Student: The target is venom allergen 4 from Solenopsis geminata: VDIKELKIMNRILEKCIRTVPKGENDPINPLKNVNVLYCAFSKRGIFTPKGVNTKQYINYCEKTIINPADIKQCKKLISKCIKKVYDRPGPIIERSKNLLSCVLKKGVLELTVYGKKK

The starting binder is an antibody Fv: VH: QVQLQQSGPRLVRPSQTLSLTCAISGDSITSKGVAWSWIRQSPSRGLEWLGRTAVYGTPENDYAVSVKSRITVNPDTSRNQFTLQLNSVTPEDTALYYCARVRYTGGGGYYQYKYYWGQGTLVTVSS VL: QSALTQPASVSGSPGQSITISCTGTSSDFVLIGSENWYQQHPDKAPKVLLYEVSKRPSGVSSRFSGSKSGNTASLTISGLQAEDQADYHCSSYTVGGLQVFGGGTKLTVL

This is the structural model for those sequences.
């Protein structure tokens, strides 16, 4: 885990939570909202108009996760989502949001300091 | 119309598990746009949010950091109720416990508030 | 301590306006600036007065209003009445969607 990075990301997340469009069907946890995550990773420079920097995204697991075994699992799950949904033809924004949706469905958030881990 | 009826013991000994039930009438535990929470209140700490469960769509549970190692909130869709389990209680867990329905207000879960509350259950933890 | 600070007590006379503050403090997690306010009479469950800083649910009097400046949210009660004597709680959420409460404010109507 990287405390300096967590402070930066927390500020970015607060801004994104305030500004992204919201609906009544959105998840209760704002960190499960794909539009919030897309906004945050775009402001952090990991998601760009040219696409996702997939190496930086996978390595971001090290910034938000304490347990080394969970870091390995996080990287594995993100890599699977990249192959399954991101490495397909289509508009960059749509592919990037599909990647985030896949990563959320696999439970990556629960591995991080932001999620619920037993 | 919506009512939350609480039940459970009023006295629990230290190290035991505190278990409370909140029965829902006039709404479904699976209703879209709502979640179900436990909150407690004590003179020393005031109101303290403990956790919530959301059952619609993909189930979501979230717990306060202060209790997350000891707490479970379980929905029971067949009985239209949800429970609080708090393990390994101490006298510091003595409080008035409330369940509540959490409702969204035109935005995702981050603009929610409690709208319907249970009647409260005073739980004393002592030997 | 609590991430939200409220005065322990406030008082006012009937007909006056009073304001209760709720100030966010520094912490490892940033709070979302979308404060809620709850009124609680003795031996009763809390009742929501305001959400999203200043929005009133149906059935809440327009005498209750809310505002925010910087990290401080404010509840204002105009035309103070005897039945306004109660405890008032502010709350907010962390970026992870966890709820936090202030310490509460006892309002006495003189």
């Amino acid at each position: 885990v990287d405390i300096k990075e967590l402070k930066i990301m927390n500020r970015i997340l607060e801004k994104c939570i305030r500004t992204v469009p919201k609906g009544e069907n959105d998840p209760i946890n704002p960190l499960k909202n794909v539009n919030v995550l897309y906004c945050a990773f775009s402001k952090r420079g990991i998601f760009t108009p040219k696409g996702v920097n997939t190496k930086q995204y996978i390595n971001y697991c090290e910034k938000t996760i304490i347990n080394p075994a969970d870091i390995k699992q996080c990287k594995k799950l993100i890599s699977k989502c990249i192959k399954k949904v991101y490495d397909r033809p289509g508009p960059i924004i749509e592919r990037s949001k599909n990647l985030l949706s896949c990563v959320l469905k696999k439970g990556v958030l629960e591995l991080t300091v932001y999620g619920k881990k037993k | 119309q919506v009512q939350l009826q609480q039940s459970g013991p009023r006295l629990v000994r230290p190290s035991q598990t505190l278990s409370l039930t909140c029965a829902i009438s006039g709404d479904s535990i699976t209703s879209k746009g709502v979640a179900w929470s436990w909150i407690r209140q004590s003179p020393s700490r005031g109101l303290e949010w403990l956790g919530r469960t959301a059952v619609y769509g993909t189930p979501e549970n979230d717990y306060a950091v202060s209790v997350k190692s000891r707490i479970t909130v379980n929905p029971d869709t067949s009985r239209n109720q949800f429970t609080l389990q708090l393990n390994s209680v101490t006298p510091e867990d003595t409080a008035l416990y409330y369940c509540a329905r959490v409702r969204y207000t035109g935005g995702g879960g981050y603009y929610q508030y409690k709208y319907y509350w249970g009647q409260g259950t005073l739980v004393t933890v002592s030997s | 301590q609590s991430a939200l600070t409220q005065p322990a007590s406030v008082s006012g006379s009937p007909g006056q306006s009073i304001t209760i503050s709720c100030t966010g403090t520094s912490s490892d997690f940033v709070l979302i600036g979308s404060e809620n306010w709850y009124q609680q009479h003795p031996d009763k469950a809390p009742k929501v007065l305001l959400y999203e800083v200043s929005k009133r649910p149906s059935g809440v009097s327009s005498r209750f209003s809310g505002s925010k400046s910087g990290n401080t949210a404010s509840l204002t009660i105009s035309g103070l009445q005897a039945e306004d004597q109660a405890d008032y709680h502010c709350s907010s959420y962390t970026v992870g969607g966890l709820q936090v409460f202030g310490g509460g404010t006892k309002l006495t109507v003189l």

What does the site look like?

Tutor: Its helical part includes hydrophobic Leu13, Ile17 and Leu31 alongside Asn10 and Glu14. One loop supplies Lys22 and Glu24 through Asn29, and another supplies Tyr114 through Lys118. All structures and outcomes here are computed, not measured. Binder residues carry H: or L: for the heavy or light chain, target residues have no prefix, and numbering is sequential along each chain.

Student: Do H:G108R in CDR-H3 and L:V95I in CDR-L3 together hurt or help? The starting design has no reliable pose, so the old contacts are unknown.

Tutor: They hurt predicted binding. The variant cannot be placed reliably either, and this pair alone cannot tell us which substitution is responsible.

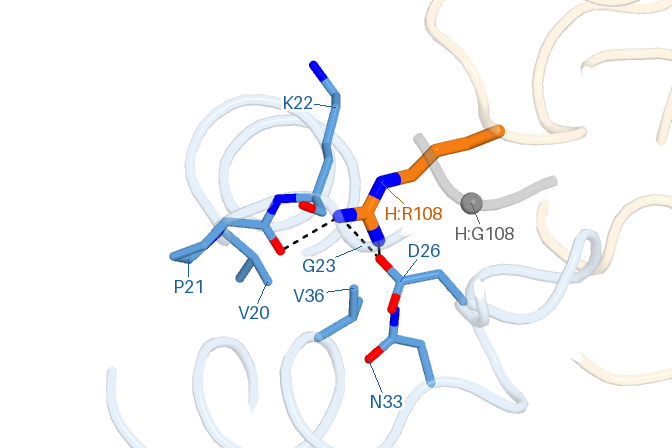
H:G108R, with the old side chain gray, the new one orange, and target residues including Lys22, Asp26 and Val36 blue. The close-ups each come from a single predicted structure, whose polar contacts are dashed; the text counts only contacts that most of the models share.

Student: Does H:A54Y, in CDR-H2, outperform the starting baseline?

Tutor: No, it is predicted to underperform. A large aromatic ring replaces a methyl group, but without a dependable pose there are no contacts to explain the loss.

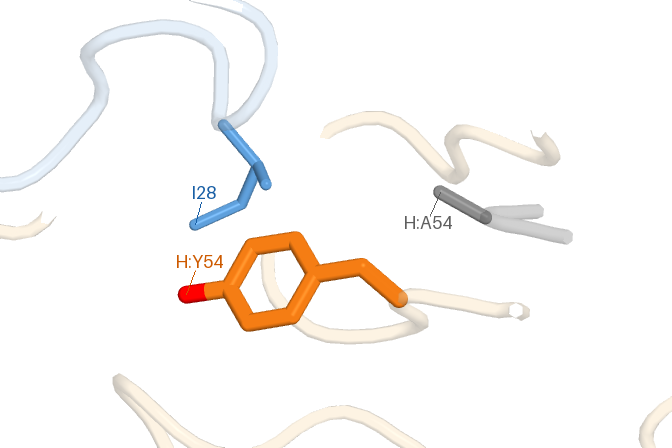
H:A54Y beside target Ile28.

Student: Is H:Y111M, in CDR-H3, worse at binding than the baseline?

Tutor: No, they are computed to be comparable. Trading the ring for a flexible hydrophobic chain leaves the pose unresolved, and the tyrosine stays.

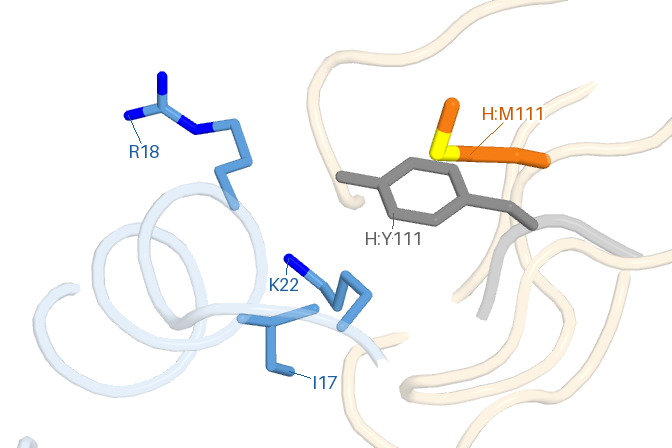
H:Y111M with target Ile17, Arg18 and Lys22.

Student: With H:E60W in CDR-H2, would the binder hold the target more firmly?

Tutor: No, less firmly, by prediction. Losing the carboxylate or adding a bulky indole could be the cause, but the placement is too uncertain to say.

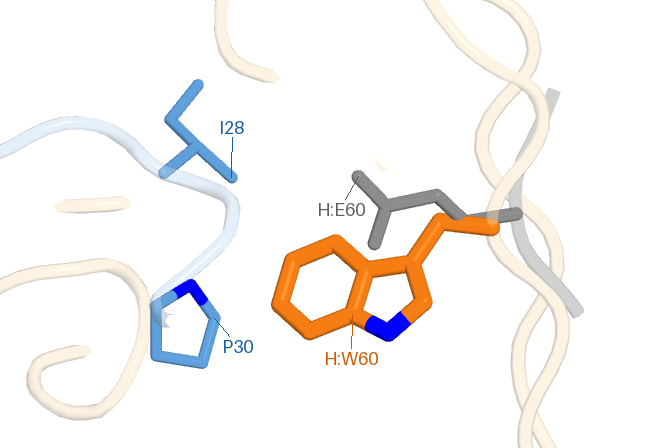
H:E60W near target Ile28 and Pro30, with the old binder laid onto the new pose.

Student: Does L:V95F hurt or help?

Tutor: It probably hurts modelled binding. An aromatic ring in place of the small branched valine still gives no trustworthy pose. The starting design remains the baseline.

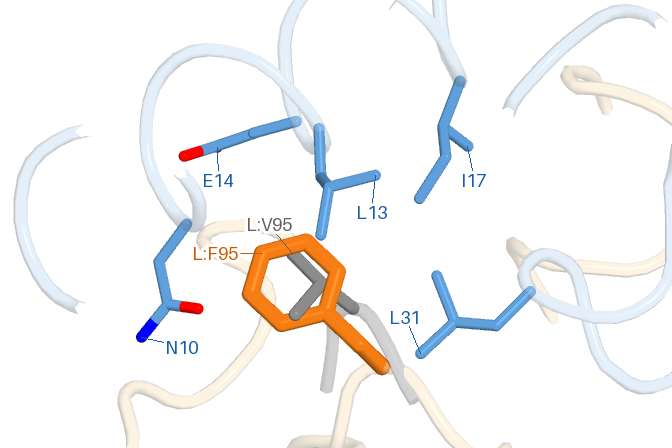
L:V95F with target Asn10, Leu13, Glu14, Ile17 and Leu31.

Student: Is it correct that L:V95I alone outperforms the baseline?

Tutor: Yes, it is predicted to bind better, and it becomes the baseline. L:Ile95 rests against Asn10, Leu13, Ile17 and Leu31. This largely hydrophobic patch seems to suit a branched chain one carbon larger than valine, whereas phenylalanine may be too large or too flat. The result also points to H:G108R as the liability in the earlier pair.

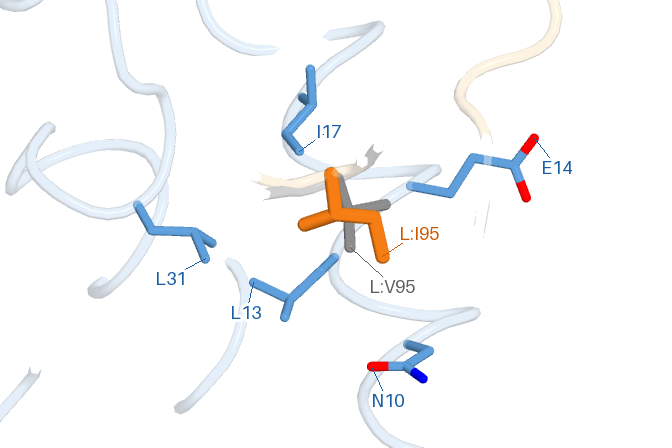
L:V95I among target Asn10, Leu13, Glu14, Ile17 and Leu31.

Student: L:Val30, in CDR-L1, lies against Asn10. Is L:V30E worse?

Tutor: No, predicted binding is comparable. The glutamate only grazes Asn10, while the pose shifts and H:Tyr56 gains a hydrogen bond to Asn25. Those changes may offset each other, and the substitution is not kept.

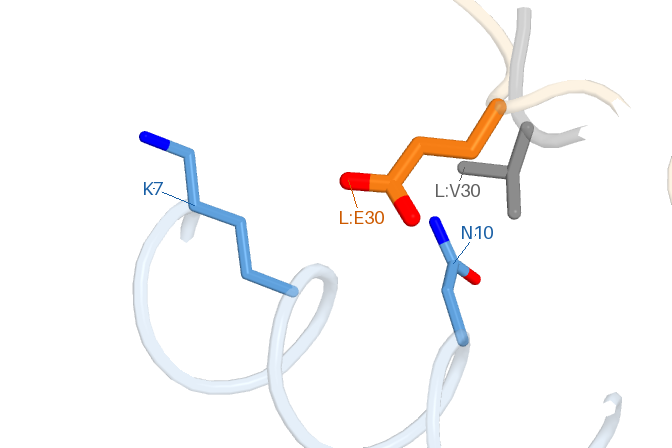
L:V30E near target Lys7 and Asn10.

Student: H:Gly108 shares a backbone-to-backbone hydrogen bond with Lys22. Would H:G108S give a firmer hold?

Tutor: No, the expected hold is about the same, so glycine stays. Serine hardly reaches Lys22, and H:Tyr110 loses its hydrogen bond to the Pro27 backbone. Compensation may come from Lys117, which gains a salt bridge with H:Asp62 and a hydrogen bond with the H:Asn61 backbone.

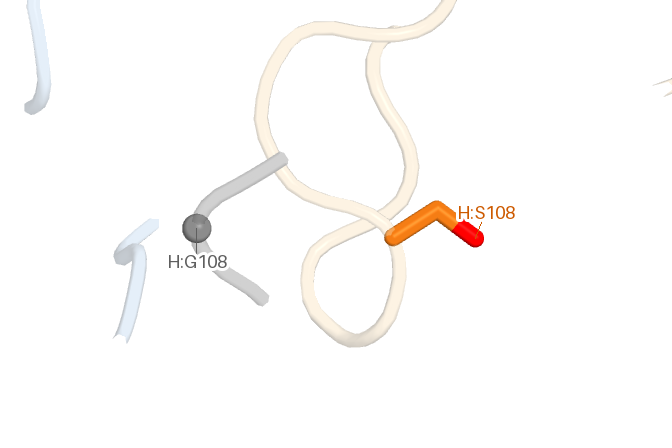
H:G108S, with the old binder laid onto the new pose and no target residue close enough to draw.

Student: H:Ala54 contacts Ile28, and L:Gly96 in CDR-L3 just brushes Asn29, Pro30 and Leu31. Do H:A54Y and L:G96M together hurt or help?

Tutor: Neither, in the prediction, and the baseline stands. H:Tyr54 still meets Ile28, and L:Met96 reaches Tyr114. The pose shifts, giving H:Glu60 salt bridges with target Lys32 and Lys116 but taking H:Arg52 off Ile28. Since H:A54Y alone is unfavorable in the starting design, it might mask a benefit from methionine, though this pair cannot establish that.

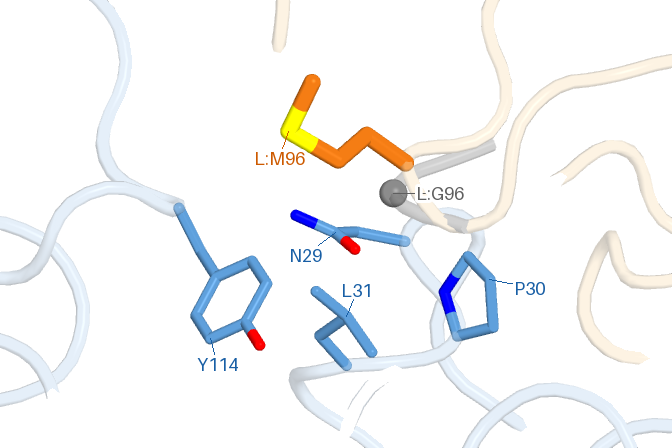
L:G96M with target Asn29, Pro30, Leu31 and Tyr114.

Student: In CDR-H2, H:Tyr56 hydrogen-bonds to Lys22 and leans on Asn25. H:Glu60 lies against Pro27 and Ile28 and hydrogen-bonds to the backbone of Ile28 and Asn29. Does H:Y56W with H:E60M outperform the baseline?

Tutor: No, it is predicted to bind far worse, and the reliable pose disappears. Methionine cannot replace a carboxylate's hydrogen bonds to backbone amides, an explanation that would also fit H:E60W. But tryptophan removes the H:Tyr56 hydroxyl and adds bulk, so either substitution could contribute.

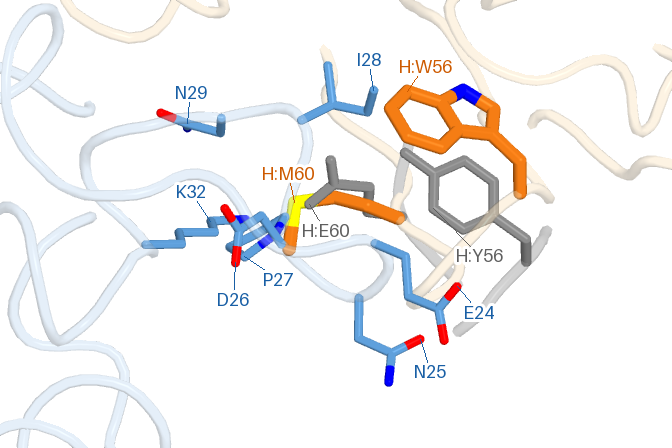
H:E60M and H:Y56W beside target Glu24 through Asn29 and Lys32.

Student: H:Tyr104, in CDR-H3, touches Lys22 and Ile28. Is H:Y104N worse?

Tutor: No, computed binding is comparable, and tyrosine is retained. Asparagine keeps the Ile28 contact but not the one with Lys22. H:Ala35 also meets Ile28 as H:Glu60 stops packing there, and H:Asp62 pairs with Lys117. The ring appears dispensable when other contacts can adjust.

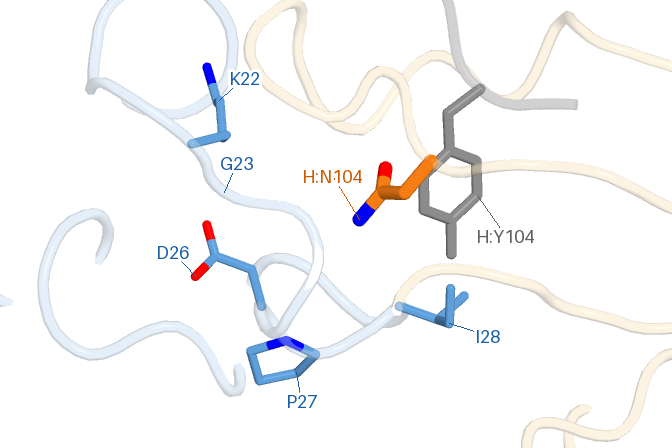
H:Y104N with target Lys22, Asp26, Pro27 and Ile28.

Student: Returning to H:Gly108 and its backbone bond with Lys22, would H:G108M hold more firmly?

Tutor: No, about as firmly in the model, so it is not carried forward. Methionine finds Val36 in a shifted pose, and H:Gly109 gains a backbone hydrogen bond with Ile28. However, H:Tyr110 loses contacts with Lys22 and Pro27, and H:Lys68 approaches the like-charged Lys116. The gains and losses plausibly cancel.

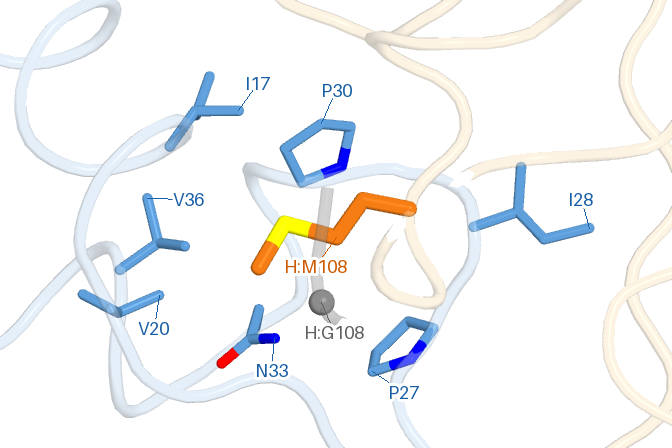
H:G108M near target Ile28, Asn33 and Val36, with the old binder laid onto the new pose.

Student: H:Gly57, in CDR-H2, makes only glancing contact with Asn25. Does H:G57H hurt or help?

Tutor: It helps predicted binding and joins L:V95I in the baseline. Histidine settles against Asn25 and hydrogen-bonds to its backbone. Glycine has no side chain to offer this polar loop, so the gain likely comes from a ring that supplies both packing surface and a hydrogen-bonding nitrogen.

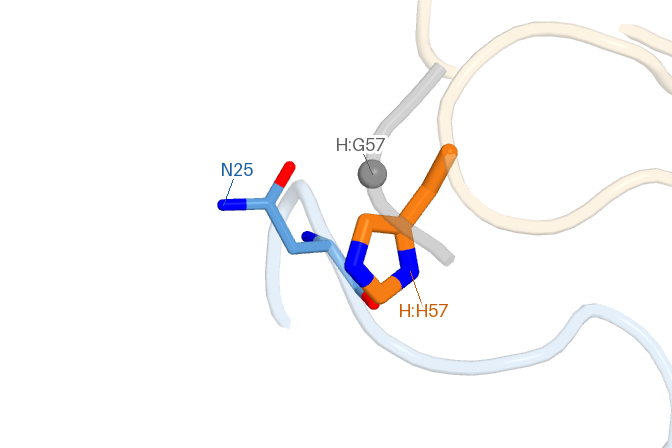
H:G57H beside target Asn25.

Student: In this baseline H:Tyr104 rests on Ile28. Is it correct that H:Y104L does better?

Tutor: No, predicted performance is on par, and tyrosine stays. Leucine also contacts Ile28. As the pose shifts, H:Lys32 loses its salt bridge with Glu24, while H:Gly33 and H:Tyr56 gain hydrogen bonds to the target loop's backbone. With tyrosine, asparagine and leucine all serving, this position seems tolerant.

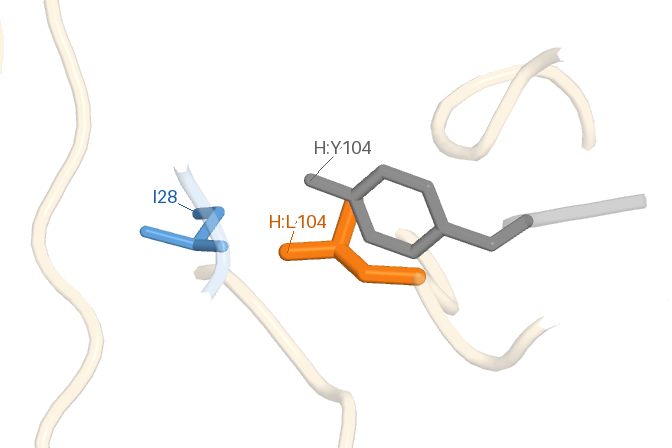
H:Y104L beside target Ile28.

Student: H:Tyr56 now hydrogen-bonds to Lys22 and touches Ile28, while H:Gly108 makes backbone bonds with Arg18 and Lys22. Is H:Y56S with H:G108S worse?

Tutor: No, the predictions are comparable, and the baseline is unchanged. H:Ser56 only skims Glu24, and H:Ser108 scarcely meets Arg18. The salt bridge from H:Lys32 to Glu24 goes, while H:Val65 gains contact with Lys118. The contacts do not explain why so much is lost at so little cost.

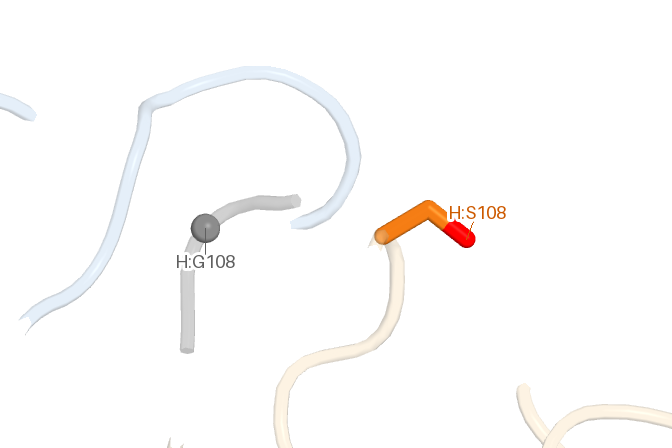
H:G108S, with the old binder overlaid on the new pose and no target residue near enough to show.

Student: H:Glu60 still packs against Pro27 and Ile28 and bonds to the backbone of Ile28 and Asn29. L:Val30 touches Asn10 and Glu14. Would H:E60Q with L:V30L hold more firmly?

Tutor: No, less firmly by prediction, so the pair is dropped. Glutamine keeps the packing but bonds to the backbone of Asp26 and Ile28, and L:Leu30 has no consistent contact. The pose shifts, drawing H:Arg52 and H:Tyr104 off Ile28 and putting H:Arg52 near the like-charged Lys116. An amide donates hydrogen bonds as well as accepting them, which may realign the loop contact, but neither substitution is isolated here.

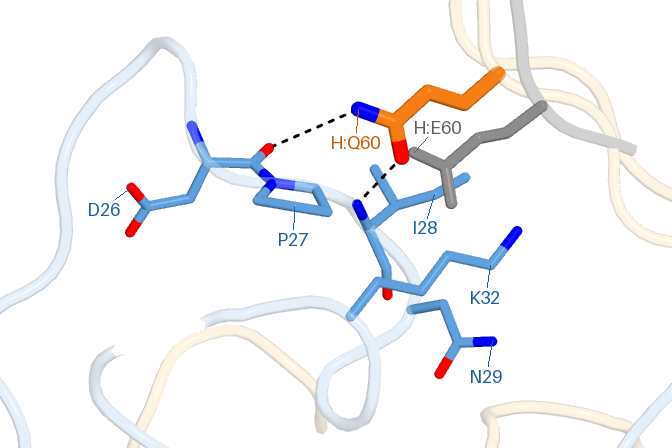
H:E60Q with target Asp26, Pro27, Ile28, Asn29 and Lys32.

Student: With L:Val30 on Asn10 and Glu14, and L:Gly96 just brushing Asn29, Pro30 and Leu31, do L:V30L and L:G96M together hurt or help?

Tutor: They help modelled binding, and both enter the baseline. L:Met96 packs against Leu31 and Tyr114. L:Leu30 only grazes Glu14, but its neighbors engage: L:Phe29 meets Asn10, L:Leu31 meets Ile17, and the L:Ile32 backbone hydrogen-bonds to Glu14. Methionine plausibly covers hydrophobic surface beyond glycine's reach, while leucine may reposition CDR-L1. The credit belongs to the pair, though the result makes H:E60Q the likelier liability in the previous variant.

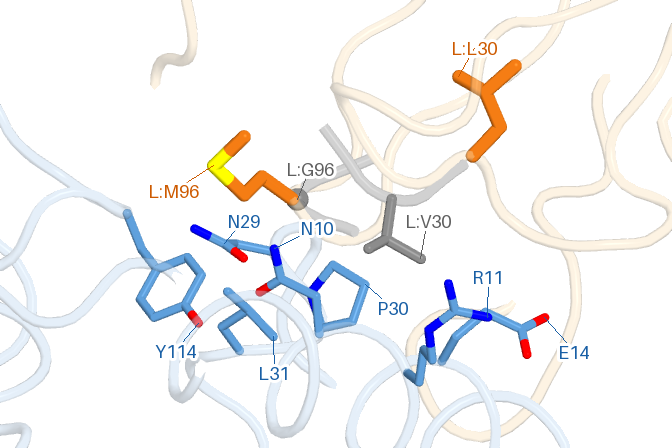
L:G96M and L:V30L with target residues including Asn10, Glu14, Leu31 and Tyr114.

Student: Which design is best overall?

Tutor: The one carrying H:G57H, L:V30L, L:V95I and L:G96M. It is predicted to bind far better than the start, with moderate confidence in its interface.

Its sequence is: VH: QVQLQQSGPRLVRPSQTLSLTCAISGDSITSKGVAWSWIRQSPSRGLEWLGRTAVYHTPENDYAVSVKSRITVNPDTSRNQFTLQLNSVTPEDTALYYCARVRYTGGGGYYQYKYYWGQGTLVTVSS VL: QSALTQPASVSGSPGQSITISCTGTSSDFLLIGSENWYQQHPDKAPKVLLYEVSKRPSGVSSRFSGSKSGNTASLTISGLQAEDQADYHCSSYTIMGLQVFGGGTKLTVL

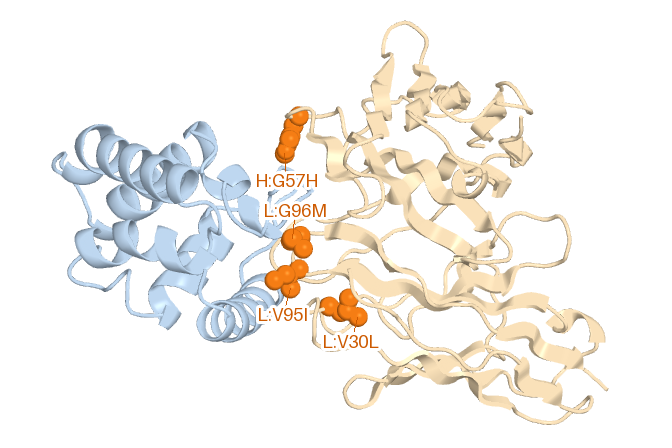
The whole final complex, with the target pale blue, the binder pale orange and the side chains that differ from the start as orange spheres.

Student: What does this target want from a binder?

Tutor: The predictions favor hydrophobic light-chain contacts on the helical surface. That means branched, aliphatic L:Ile95 against Leu13 and Ile17 and, in combination with L:Leu30, long, flexible L:Met96 against Leu31 and Tyr114. L:Phe29, L:Leu31 and L:Ile32 extend the contact along the helix.

On the target loop, they favor a polar ring, H:His57, bonding to the Asn25 backbone. H:Lys32 pairs with Glu24, while H:Arg52, H:Ala54, H:Glu60 and H:Tyr104 surround Ile28. H:Glu60 looks worth keeping, since every variant replacing it fares worse, although only tryptophan is tested alone.

They argue against arginine replacing H:Gly108, tyrosine alone replacing H:Ala54, and probably phenylalanine in place of L:Ile95. The uncharged replacements tried for H:Tyr104 and H:Gly108 mostly exchange one contact for another, with no predicted gain.